# Sequential side-chain replacement in an antibody Fv against an *Aspergillus* NAD(P)-binding domain-containing protein

The target was an NAD(P)-binding domain-containing protein from *Aspergillus*, and the binder was an antibody Fv.

Target sequence: MLIAVVPASPKTGQAAIRALLNSTQTTKPISVKGVYRDLARVSEEFLSNPHFQAVKGDVSDATSLDLTGVDAVLAITPPRYDGSDILACARTASENTRLAIQKSGSVKRLVLLSSMGAEHESGTVGFFSVHL

Starting design, heavy and light chains, each numbered sequentially: VH: EVKLHQSGAELVNPGASVKISCKAPGYTLTDGYFEWVKQRPGHGLEWIGEIDSGKGITNYNEKFKDKATFTADTSSNTAYMQLSSLTSDDSAVYYCAKGSIRYWGQGTTVTVSS VL: DIELTQSPSSMYASLGERVTITCKASQDIVININWFQQKPGKSPKTLIYHISFLMDGVPSRFSGSGSGQDYSLIISSLEFEDMGIYYCLQRLFYPATFGGGTKLELK

The two are predicted to dock like this:
Amino acid sequence: MLIAVVPASPKTGQAAIRALLNSTQTTKPISVKGVYRDLARVSEEFLSNPHFQAVKGDVSDATSLDLTGVDAVLAITPPRYDGSDILACARTASENTRLAIQKSGSVKRLVLLSSMGAEHESGTVGFFSVHL
Amino acid sequence: EVKLHQSGAELVNPGASVKISCKAPGYTLTDGYFEWVKQRPGHGLEWIGEIDSGKGITNYNEKFKDKATFTADTSSNTAYMQLSSLTSDDSAVYYCAKGSIRYWGQGTTVTVSS
Amino acid sequence: DIELTQSPSSMYASLGERVTITCKASQDIVININWFQQKPGKSPKTLIYHISFLMDGVPSRFSGSGSGQDYSLIISSLEFEDMGIYYCLQRLFYPATFGGGTKLELK
């Protein structure tokens, strides 16, 4: 089973990747694709795990998001503090992710998570049956 | 830099078993996988499988499920692969690897006599 | 299984020449590709991981690229120490699989 975390660099994204890679709820390891705007942001912790792949992609550009072969998507809505309209950015990212899901033909589940409480939501990433 | 040290060469009879060790100094076993690879002259390389050394969870290539058995000793940061019921087809160099097959051991040559 | 087909199977090249080795995947999806070099009687040495990341201590003349089915290892200017056999491998899909190798010899 291949799960994409979109985007992967926020604290919520990193926590989700860690929980999925360390899951004991299946007889097979869960494979994880982390989507990064900047591949320099990928941690060694994840690169050393044989069930992890980092790929370049940007939630602001739906054509950059390749979810081919992905079974489920965890979508993270990162906060912004630069004065931009956080809600408009979150809607654009969600719409682009949904377009990429539709194009993939393979994604069966979408989970949406907010990054604004990521450091306090460790329980959320421990549940592999999370639904919309 | 990771230095993986494997046990020495083995010359064994058909039908016997052999156990190869792979030590990874400087790592905690709870955070990593050991992977195993077979190389025969003229036959390329084949992935045998993996063990999460901290959890003891194993995953085998179906071709090797009845041939190879993985174990690990967390106190010595050492992984083991046992090969059973040896035949001439098992004569090869066997590598351990870590870090998503970025770091390789020096290899262990197994020769099954006729 | 994802099959990896390397090209060429062997080649001769001159010092200073640009060398390109290709690895074609049997399925059109983005995969993890590592590249490693093996010298006669020696263990493998990883050069590139995750398609394009260079291992520490590997000379900058080595680079990797690709997506979908097509991946490449490039040596921008061949040096004497670059002789050996080069392999690609993929790791994300079970079982992990290897290319058939490319033997690189100096002319």
């Amino acid at each position: 089973m291949l799960i994409a975390v979109v985007p992967a660099s926020p604290k919520t994204g990193q926590a989700a990747i860690r929980a999925l890679l360390n899951s004991t709820q299946t007889t097979k390891p869960i494979s994880v694709k982390g989507v990064y705007r900047d591949l320099a942001r990928v941690s060694e912790e994840f690169l050393s795990n044989p069930h992890f792949q980092a790929v370049k992609g940007d939630v602001s550009d739906a054509t950059s998001l390749d979810l081919t072969g992905v079974d489920a998507v965890l979508a993270i809505t990162p906060p912004r503090y630069d004065g931009s309209d956080i809600l408009a950015c979150a809607r654009t990212a969600s719409e682009n992710t949904r377009l990429a899901i539709q194009k993939s033909g393979s994604v069966k589940r979408l989970v949406l998570l907010s990054s604004m409480g990521a450091e306090h939501e460790s329980g959320t990433v421990g549940f592999f049956s999370v639904h919309l | 830099e990771v230095k993986l040290h494997q046990s020495g060469a083995e010359l064994v009879n058909p039908g016997a078993s052999v156990k190869i060790s792979c030590k990874a100094p400087g790592y905690t076993l709870t955070d990593g996988y050991f992977e195993w690879v077979k190389q025969r002259p003229g036959h390329g390389l084949e992935w045998i499988g993996e063990i999460d050394s901290g959890k003891g969870i194993t995953n085998y290539n179906e071709k090797f499920k009845d041939k190879a058995t993985f174990t690990a000793d967390t106190s010595s940061n050492t992984a083991y692969m046992q090969l059973s019921s040896l035949t001439s087809d098992d004569s090869a160099v066997y590598y351990c690897a870590k870090g998503s097959i970025r770091y390789w051991g020096q290899g262990t040559t197994v020769t099954v006599s006729s | 299984d994802i099959e990896l087909t390397q090209s060429p199977s062997s080649m001769y090249a001159s010092l200073g020449e640009r060398v390109t080795i290709t690895c074609k995947a049997s399925q059109d999806i983005v995969i993890n590709i590592n590249w490693f070099q093996q010298k006669p009687g020696k263990s493998p040495k990883t050069l590139i991981y995750h398609i394009s990341f260079l291992m520490d201590g590997v000379p900058s003349r080595f680079s990797g690229s690709g997506s979908g089915q097509d991946y490449s290892l490039i040596i921008s200017s061949l040096e004497f120490e670059d002789m050996g056999i080069y392999y690609c491998l993929q790791r994300l899909f079970y079982p992990a699989t290897f290319g058939g190798g490319t033997k690189l010899e100096l002319k």

Structures and binding outcomes alike were predictions computed from modelled complexes of binder and target, not measurements.

## 1. Heavy p.Asn59Val with light p.Leu92Ala

The first candidate was built on the starting design, which served as the template. Heavy Asn59, in CDR-H2, made only slight contact with target Pro29, whereas light Leu92, in CDR-L3, lay against target Gln53. Valine replaced the first and alanine the second.

Given both replacements, the model expected binding to be greatly diminished, and the template was retained. The complex could not be placed with confidence, so no new contacts can be described. The loss of leucine's bulk beside Gln53 may have contributed, but the two changes were not separated.

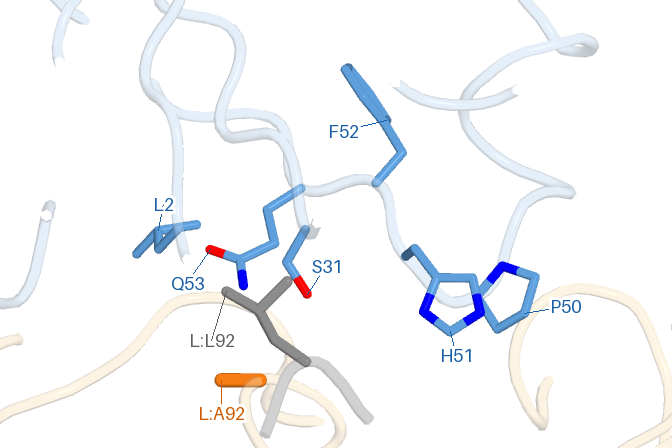
Close-up of light p.Leu92Ala, with the old side chain in gray, the new one in orange and target residues including Phe52 and Gln53 in blue. Only one of the repeated predictions is pictured each time, with dashes for its possible hydrogen bonds; the text goes by what most predictions agree on, which may be fewer bonds.

## 2. Light p.Phe53Arg with light p.Tyr94Gly

Light Phe53, in CDR-L2, packed against target Leu39 and Leu47. Light Tyr94, in CDR-L3, packed on target Pro29 and His51 and hydrogen-bonded to His51. They became arginine and glycine.

For this double variant, binding to the target probably improved, and both replacements entered the template. Arg53 formed a salt bridge with target Glu44, hydrogen-bonded to the backbone of Leu39 and still packed on Leu47. Gly94 held no steady contact, and heavy Lys55 lost its hydrogen bond to target Asn22. The likely gain was charge complementarity between Arg53 and Glu44, although the pair was tested only together.

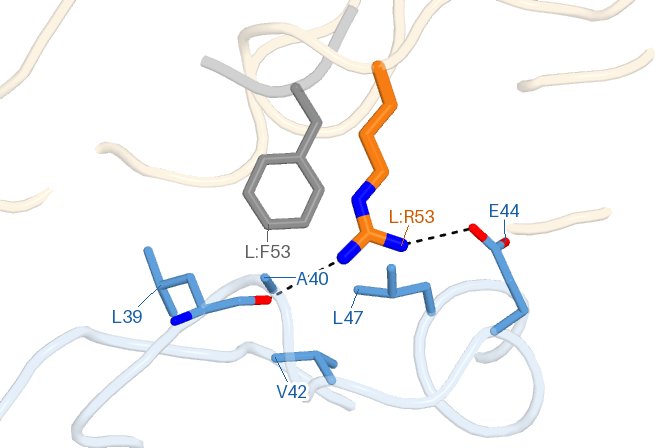
Close-up of light p.Phe53Arg with target residues including Leu39, Glu44 and Leu47.

## 3. Heavy p.Arg102Tyr with light p.Asn32Gln

Heavy Arg102, in CDR-H3, formed a salt bridge with target Glu44. Light Asn32, in CDR-L1, hydrogen-bonded to the backbone of target Phe52. This candidate carried tyrosine and glutamine in their places.

With both replacements in place, binding was predicted to be weaker than for the template, which stood unchanged. Tyr102 packed on target Leu47 and Ser48 and hydrogen-bonded to the backbone of Leu47. Gln32 kept the bond to Phe52 and also packed on Gln53. The new contacts at position 102 perhaps did not repay the lost charge pairing with Glu44.

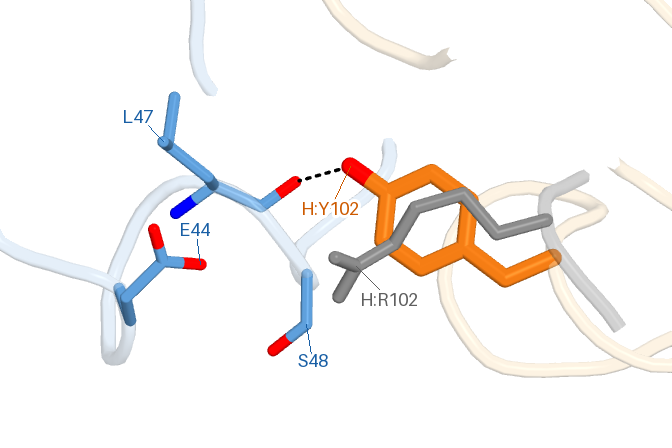
Close-up of heavy p.Arg102Tyr with target residues Glu44, Leu47 and Ser48.

## 4. Heavy p.Ile57Met with light p.Arg91Asn

Heavy Ile57, in CDR-H2, packed on target Pro29, and light Arg91, in CDR-L3, packed on target Pro50. Methionine and asparagine were introduced at these positions.

With these replacements, predicted binding came out far weaker than for the template, and neither was kept. No reliable placement of the complex emerged, so contacts cannot explain the result. Asparagine is much shorter than arginine and may have covered Pro50 less well, but the contribution of methionine remains unknown.

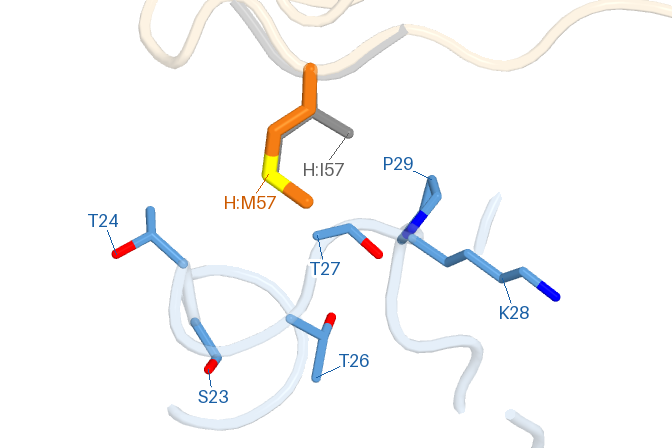
Close-up of heavy p.Ile57Met, the variant laid onto the earlier design's pose, with target residues including Lys28 and Pro29.

## 5. Heavy p.Asp52Asn with light p.Ile31Tyr

Heavy Asp52, in CDR-H2, had no steady contact with the target. Light Ile31, in CDR-L1, packed on target Ala54. The candidate combined asparagine at the first position with tyrosine at the second.

Given this pair, the model expected improved binding, and both replacements were carried forward. Tyr31 now packed on target Leu39, while Asn52 remained without steady contact. Elsewhere, heavy Arg102 gained packing on Ser48 and heavy Lys55 lost packing on Thr24. Tyrosine's larger aromatic surface offers a plausible reason, though a contribution from Asn52 cannot be excluded.

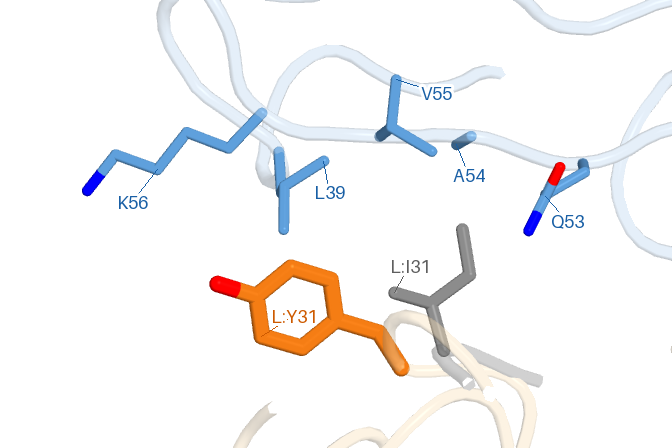
Close-up of light p.Ile31Tyr with target residues including Leu39, Ala54 and Val55.

## 6. Light p.Arg53Lys with light p.Leu92Tyr

In the template, light Arg53 paired with target Glu44, hydrogen-bonded to the backbone of Leu39 and Val42, and packed on Leu47. Light Leu92 packed on target Gln53. Lysine and tyrosine replaced them.

For this variant, binding to the target probably deteriorated, and the template did not change. Lys53 kept only the packing on Leu47. Tyr92 still packed on Gln53 and added a backbone hydrogen bond to it, but light Phe93 lost contact with Leu2, Ser31 and His51. Lysine retains the positive charge but has fewer hydrogen-bonding groups than arginine, which may account for part of the decline.

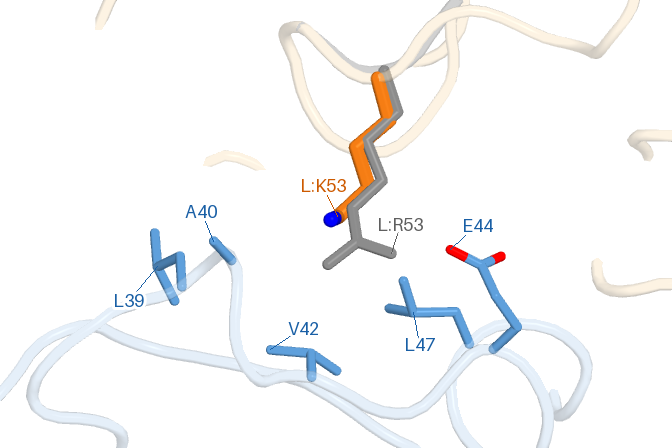
Close-up of light p.Arg53Lys with target residues including Leu39, Val42, Glu44 and Leu47.

## 7. Heavy p.Asp31Ser with light p.Ile29Val

Heavy Asp31, in CDR-H1, held no steady contact, and light Ile29, in CDR-L1, only grazed target Gln53. Serine and valine were substituted.

With both in place, binding was predicted to be stronger than for the template, and both were retained. Ser31 packed on target Asn49, while Val29 touched Gln53 as lightly as isoleucine had. Heavy Thr30 also gained packing on Ser48, and light Tyr31 on Val55. The small, uncharged serine perhaps sat more easily beside Asn49 than aspartate did.

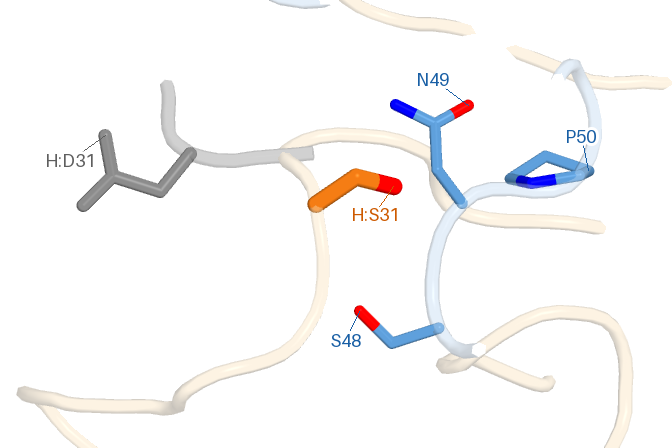
Close-up of heavy p.Asp31Ser, the old binder laid onto the new pose, with target residues Ser48, Asn49 and Pro50.

## 8. Light p.Val30Pro with light p.Arg91Gln

Light Val30, in CDR-L1, made a backbone hydrogen bond to target Gln53 and packed on Val55. Light Arg91 packed on target Pro50. The replacements were proline and glutamine.

With this pair, predicted binding came out about equal to the template, which was left as it was. The binder shifted on the target. Pro30 preserved the backbone bond but packed on Thr68, and Gln91 still covered Pro50. Light Asn32 regained its bond to the Phe52 backbone, whereas light Tyr31 lost Leu39. These gains and losses may have offset one another.

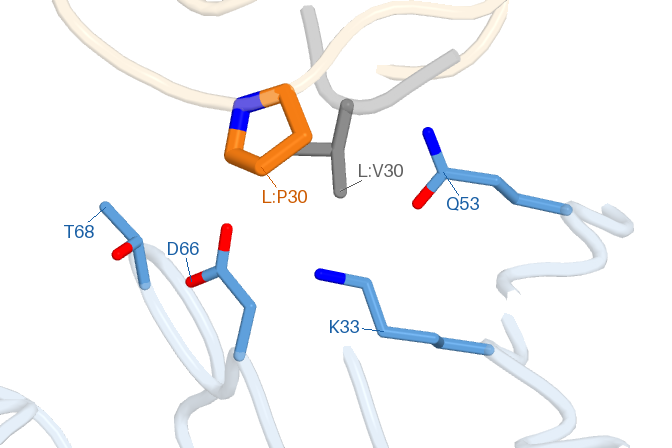
Close-up of light p.Val30Pro, the old binder laid onto the new pose, with target residues including Gln53 and Thr68.

## 9. Heavy p.Glu50Leu with heavy p.Gly99Asn

Heavy Glu50, in CDR-H2, hydrogen-bonded to target His51 and packed on it. Heavy Gly99, in CDR-H3, lightly touched target Leu47 and Ser48. Leucine and asparagine took their places.

Given these replacements, the model expected diminished binding, and neither was adopted. Leu50 packed on Pro50 and His51, and Asn99 on Ser48. Heavy Thr30, Ser31 and Ser100 lost their packing on Ser48, Asn49 and Pro50 respectively. Leucine cannot replace glutamate's side-chain hydrogen bond, a possible but unisolated cause.

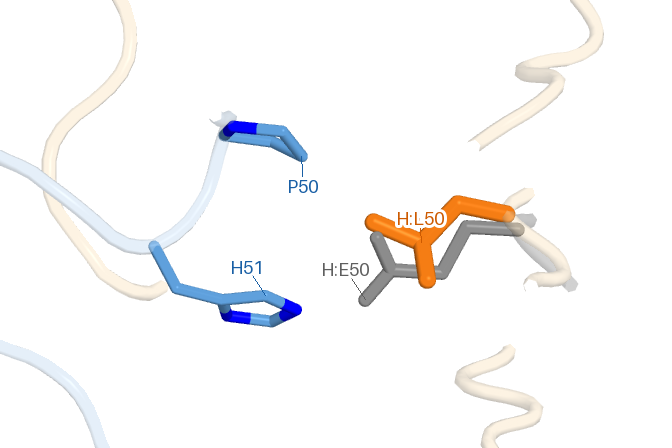
Close-up of heavy p.Glu50Leu with target residues Pro50 and His51.

## 10. Heavy p.Gly99Arg with light p.Arg53Phe

Heavy Gly99 still made only light contact with target Leu47 and Ser48. Light Arg53 retained its Glu44 salt bridge, its backbone bonds to Leu39 and Val42, and its packing on Leu47. Arginine was placed at the heavy position and phenylalanine at the light one.

For this variant, binding to the target probably deteriorated severely, so the template was kept. Arg99 formed its own salt bridge with Glu44 and packed on Ser48, while Phe53 kept only Leu47. Heavy Thr30 and Ser31 lost their packing, and heavy Ser100 its mutual backbone hydrogen bond with Ser48. Bulk at position 99 may have disturbed these neighbours.

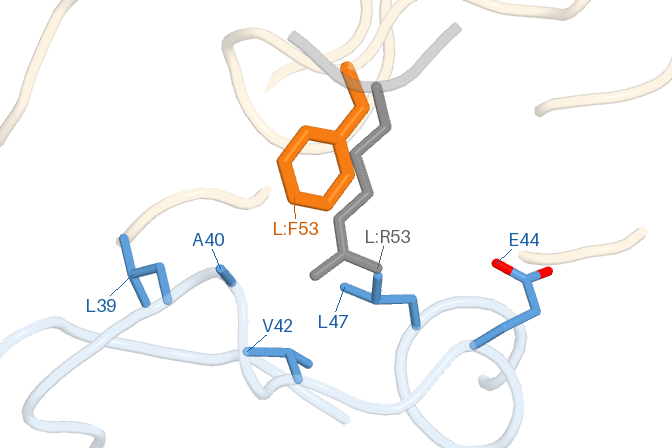
Close-up of light p.Arg53Phe with target residues including Leu39, Val42, Glu44 and Leu47.

## 11. Heavy p.Ser31Gly with light p.Phe93Thr

Heavy Ser31 packed on target Asn49. Light Phe93, in CDR-L3, packed on target Leu2, Ser31, His51, Phe52 and Gln53. Glycine and threonine replaced them.

With both replacements in place, binding was predicted to be weaker than for the template, which persisted. Neither new residue held a steady contact. Threonine lacks phenylalanine's aromatic bulk, a likely contributor given the number of contacts lost.

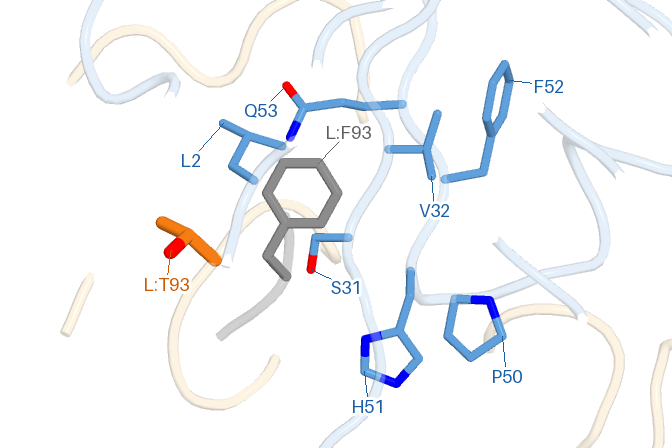
Close-up of light p.Phe93Thr with target residues including Leu2, Ser31, His51 and Phe52.

## 12. Heavy p.Ser100Pro with light p.Arg91Asp

Heavy Ser100, in CDR-H3, shared a backbone-to-backbone hydrogen bond with target Ser48 and packed on Pro50, which light Arg91 also covered. The candidate carried proline and aspartate instead.

With these replacements, predicted binding came out far weaker than for the template, and both were discarded. The modelled placement was too uncertain to yield contacts. Proline's constrained backbone may have been incompatible with the bond to Ser48, but aspartate could equally have been responsible.

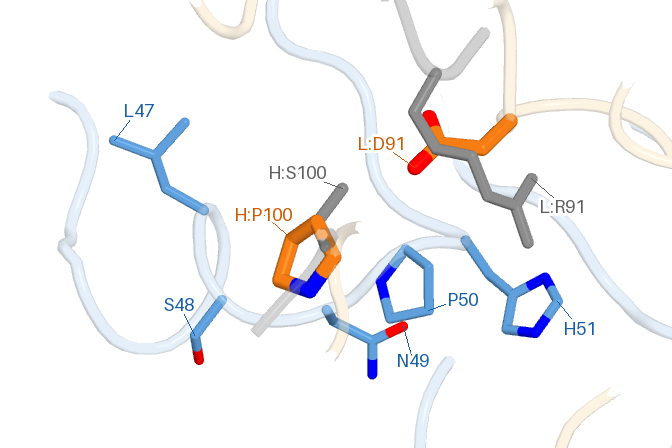
Close-up of heavy p.Ser100Pro and light p.Arg91Asp with target residues including Ser48 and Pro50.

## 13. Heavy p.Gly99Asn with light p.Arg53Trp

Heavy Gly99 and light Arg53 had the same contacts in the template as before: a light touch on Leu47 and Ser48 for the glycine, and the Glu44-centred network for the arginine. Here they became asparagine and tryptophan.

Given this combination, the model expected greatly diminished binding, and the template was unaltered. Asn99 packed on Ser48 and Trp53 on Leu47. The contacts of heavy Thr30 and Ser31 disappeared, as did the backbone bond of heavy Ser100. Tryptophan could not supply arginine's positive charge opposite Glu44, which probably contributed.

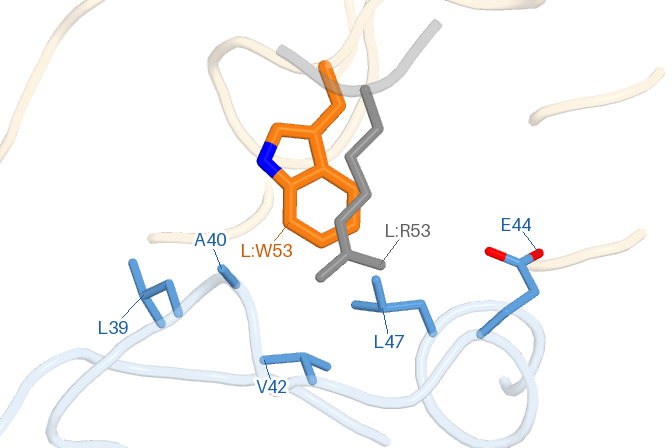
Close-up of light p.Arg53Trp with target residues including Leu39, Val42, Glu44 and Leu47.

## 14. Heavy p.Leu29Pro with light p.Phe93Tyr

Heavy Leu29, in CDR-H1, made a backbone hydrogen bond to target Ser48. Light Phe93 occupied the same five-residue contact surface as before. Proline and tyrosine were introduced.

For this variant, binding to the target probably deteriorated, and neither replacement was kept. Pro29 only brushed Ser48, and Tyr93 retained Leu2 alone. Light His50 gained a hydrogen bond to the Ala54 backbone, but light Tyr31 lost Leu39. Tyrosine's added hydroxyl may have suited this contact surface poorly.

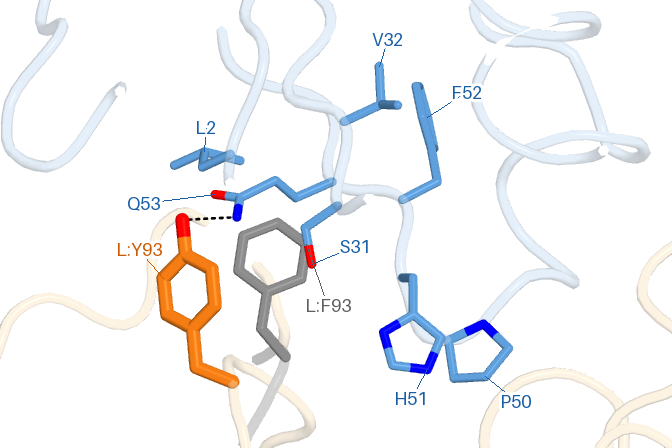
Close-up of light p.Phe93Tyr with target residues including Leu2, Ser31, His51 and Phe52.

## 15. Light p.Tyr31Gln with light p.His50Lys

Light Tyr31 packed on target Leu39, Val55 and Lys56, and light His50, in CDR-L2, packed on target Leu47. Glutamine and lysine replaced them.

With both in place, binding was predicted to be weaker than for the template, which was retained. Gln31 barely reached Leu39, whereas Lys50 still packed on Leu47. Light Arg53 also lost its bond to the Val42 backbone. The loss of tyrosine's aromatic surface is the simplest explanation, though not an isolated one.

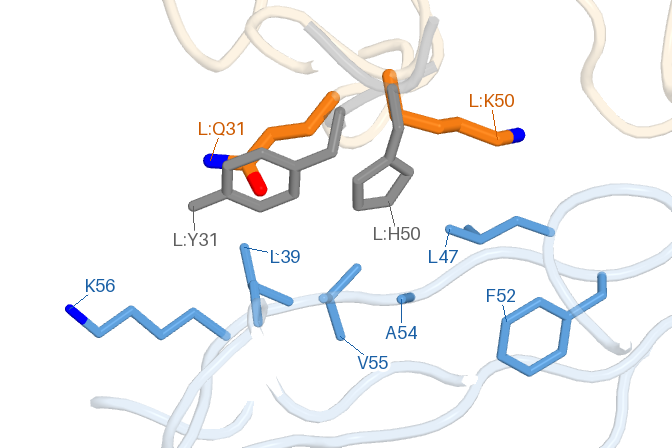
Close-up of light p.Tyr31Gln and light p.His50Lys with target residues including Leu39, Leu47, Val55 and Lys56.

## The final design

The best design was the template left by the seventh candidate. It carried heavy p.Asp31Ser and p.Asp52Asn with light p.Ile29Val, p.Ile31Tyr, p.Phe53Arg and p.Tyr94Gly. Its binding was predicted to be far stronger than that of the starting design, with moderate confidence in the modelled interface.

Final design, heavy and light chains: VH: EVKLHQSGAELVNPGASVKISCKAPGYTLTSGYFEWVKQRPGHGLEWIGEINSGKGITNYNEKFKDKATFTADTSSNTAYMQLSSLTSDDSAVYYCAKGSIRYWGQGTTVTVSS VL: DIELTQSPSSMYASLGERVTITCKASQDVVYNINWFQQKPGKSPKTLIYHISRLMDGVPSRFSGSGSGQDYSLIISSLEFEDMGIYYCLQRLFGPATFGGGTKLELK

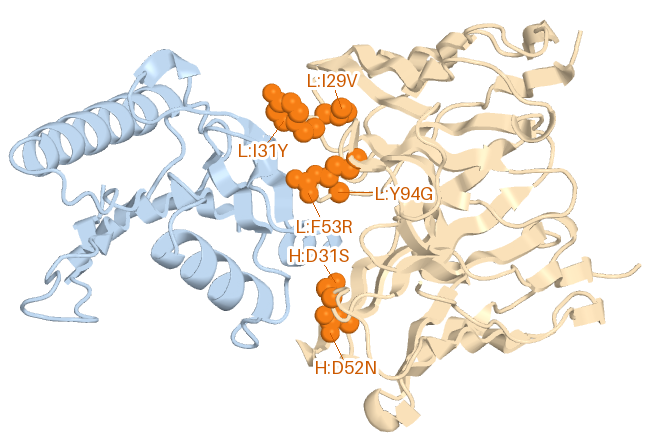
The whole final complex, with the target in pale blue, the binder in pale orange and the side chains that differ from the start as orange spheres.

## What this target wants from a binder

The predictions favored positive charge near target Glu44. Light Arg53 was the preferred residue at its position, where lysine, phenylalanine and tryptophan all accompanied weaker predicted binding. Heavy Arg102 also paired with Glu44, and its replacement by tyrosine coincided with a decline.

On the light chain, aromatic side chains were favored at two positions: Tyr31 against Leu39, Val55 and Lys56, and Phe93 across Leu2, Ser31, His51, Phe52 and Gln53. At position 93, even tyrosine accompanied a loss. Leucine was the best residue tried at light position 92, beside Gln53.

On the heavy chain, the predictions favored glutamate at position 50 for His51, serine at 100 for Ser48 and Pro50, and a small serine at 31 beside Asn49. Glycine at position 99 appeared best left alone: asparagine, tried twice, and arginine each coincided with lost CDR-H1 contacts. Proline at heavy positions 29 and 100 also seemed best avoided. Light position 91 was less clear, since glutamine was tolerated while asparagine and aspartate appeared in much weaker candidates.

Every candidate combined two replacements, so these preferences remain inferences about pairs rather than proven effects of single residues.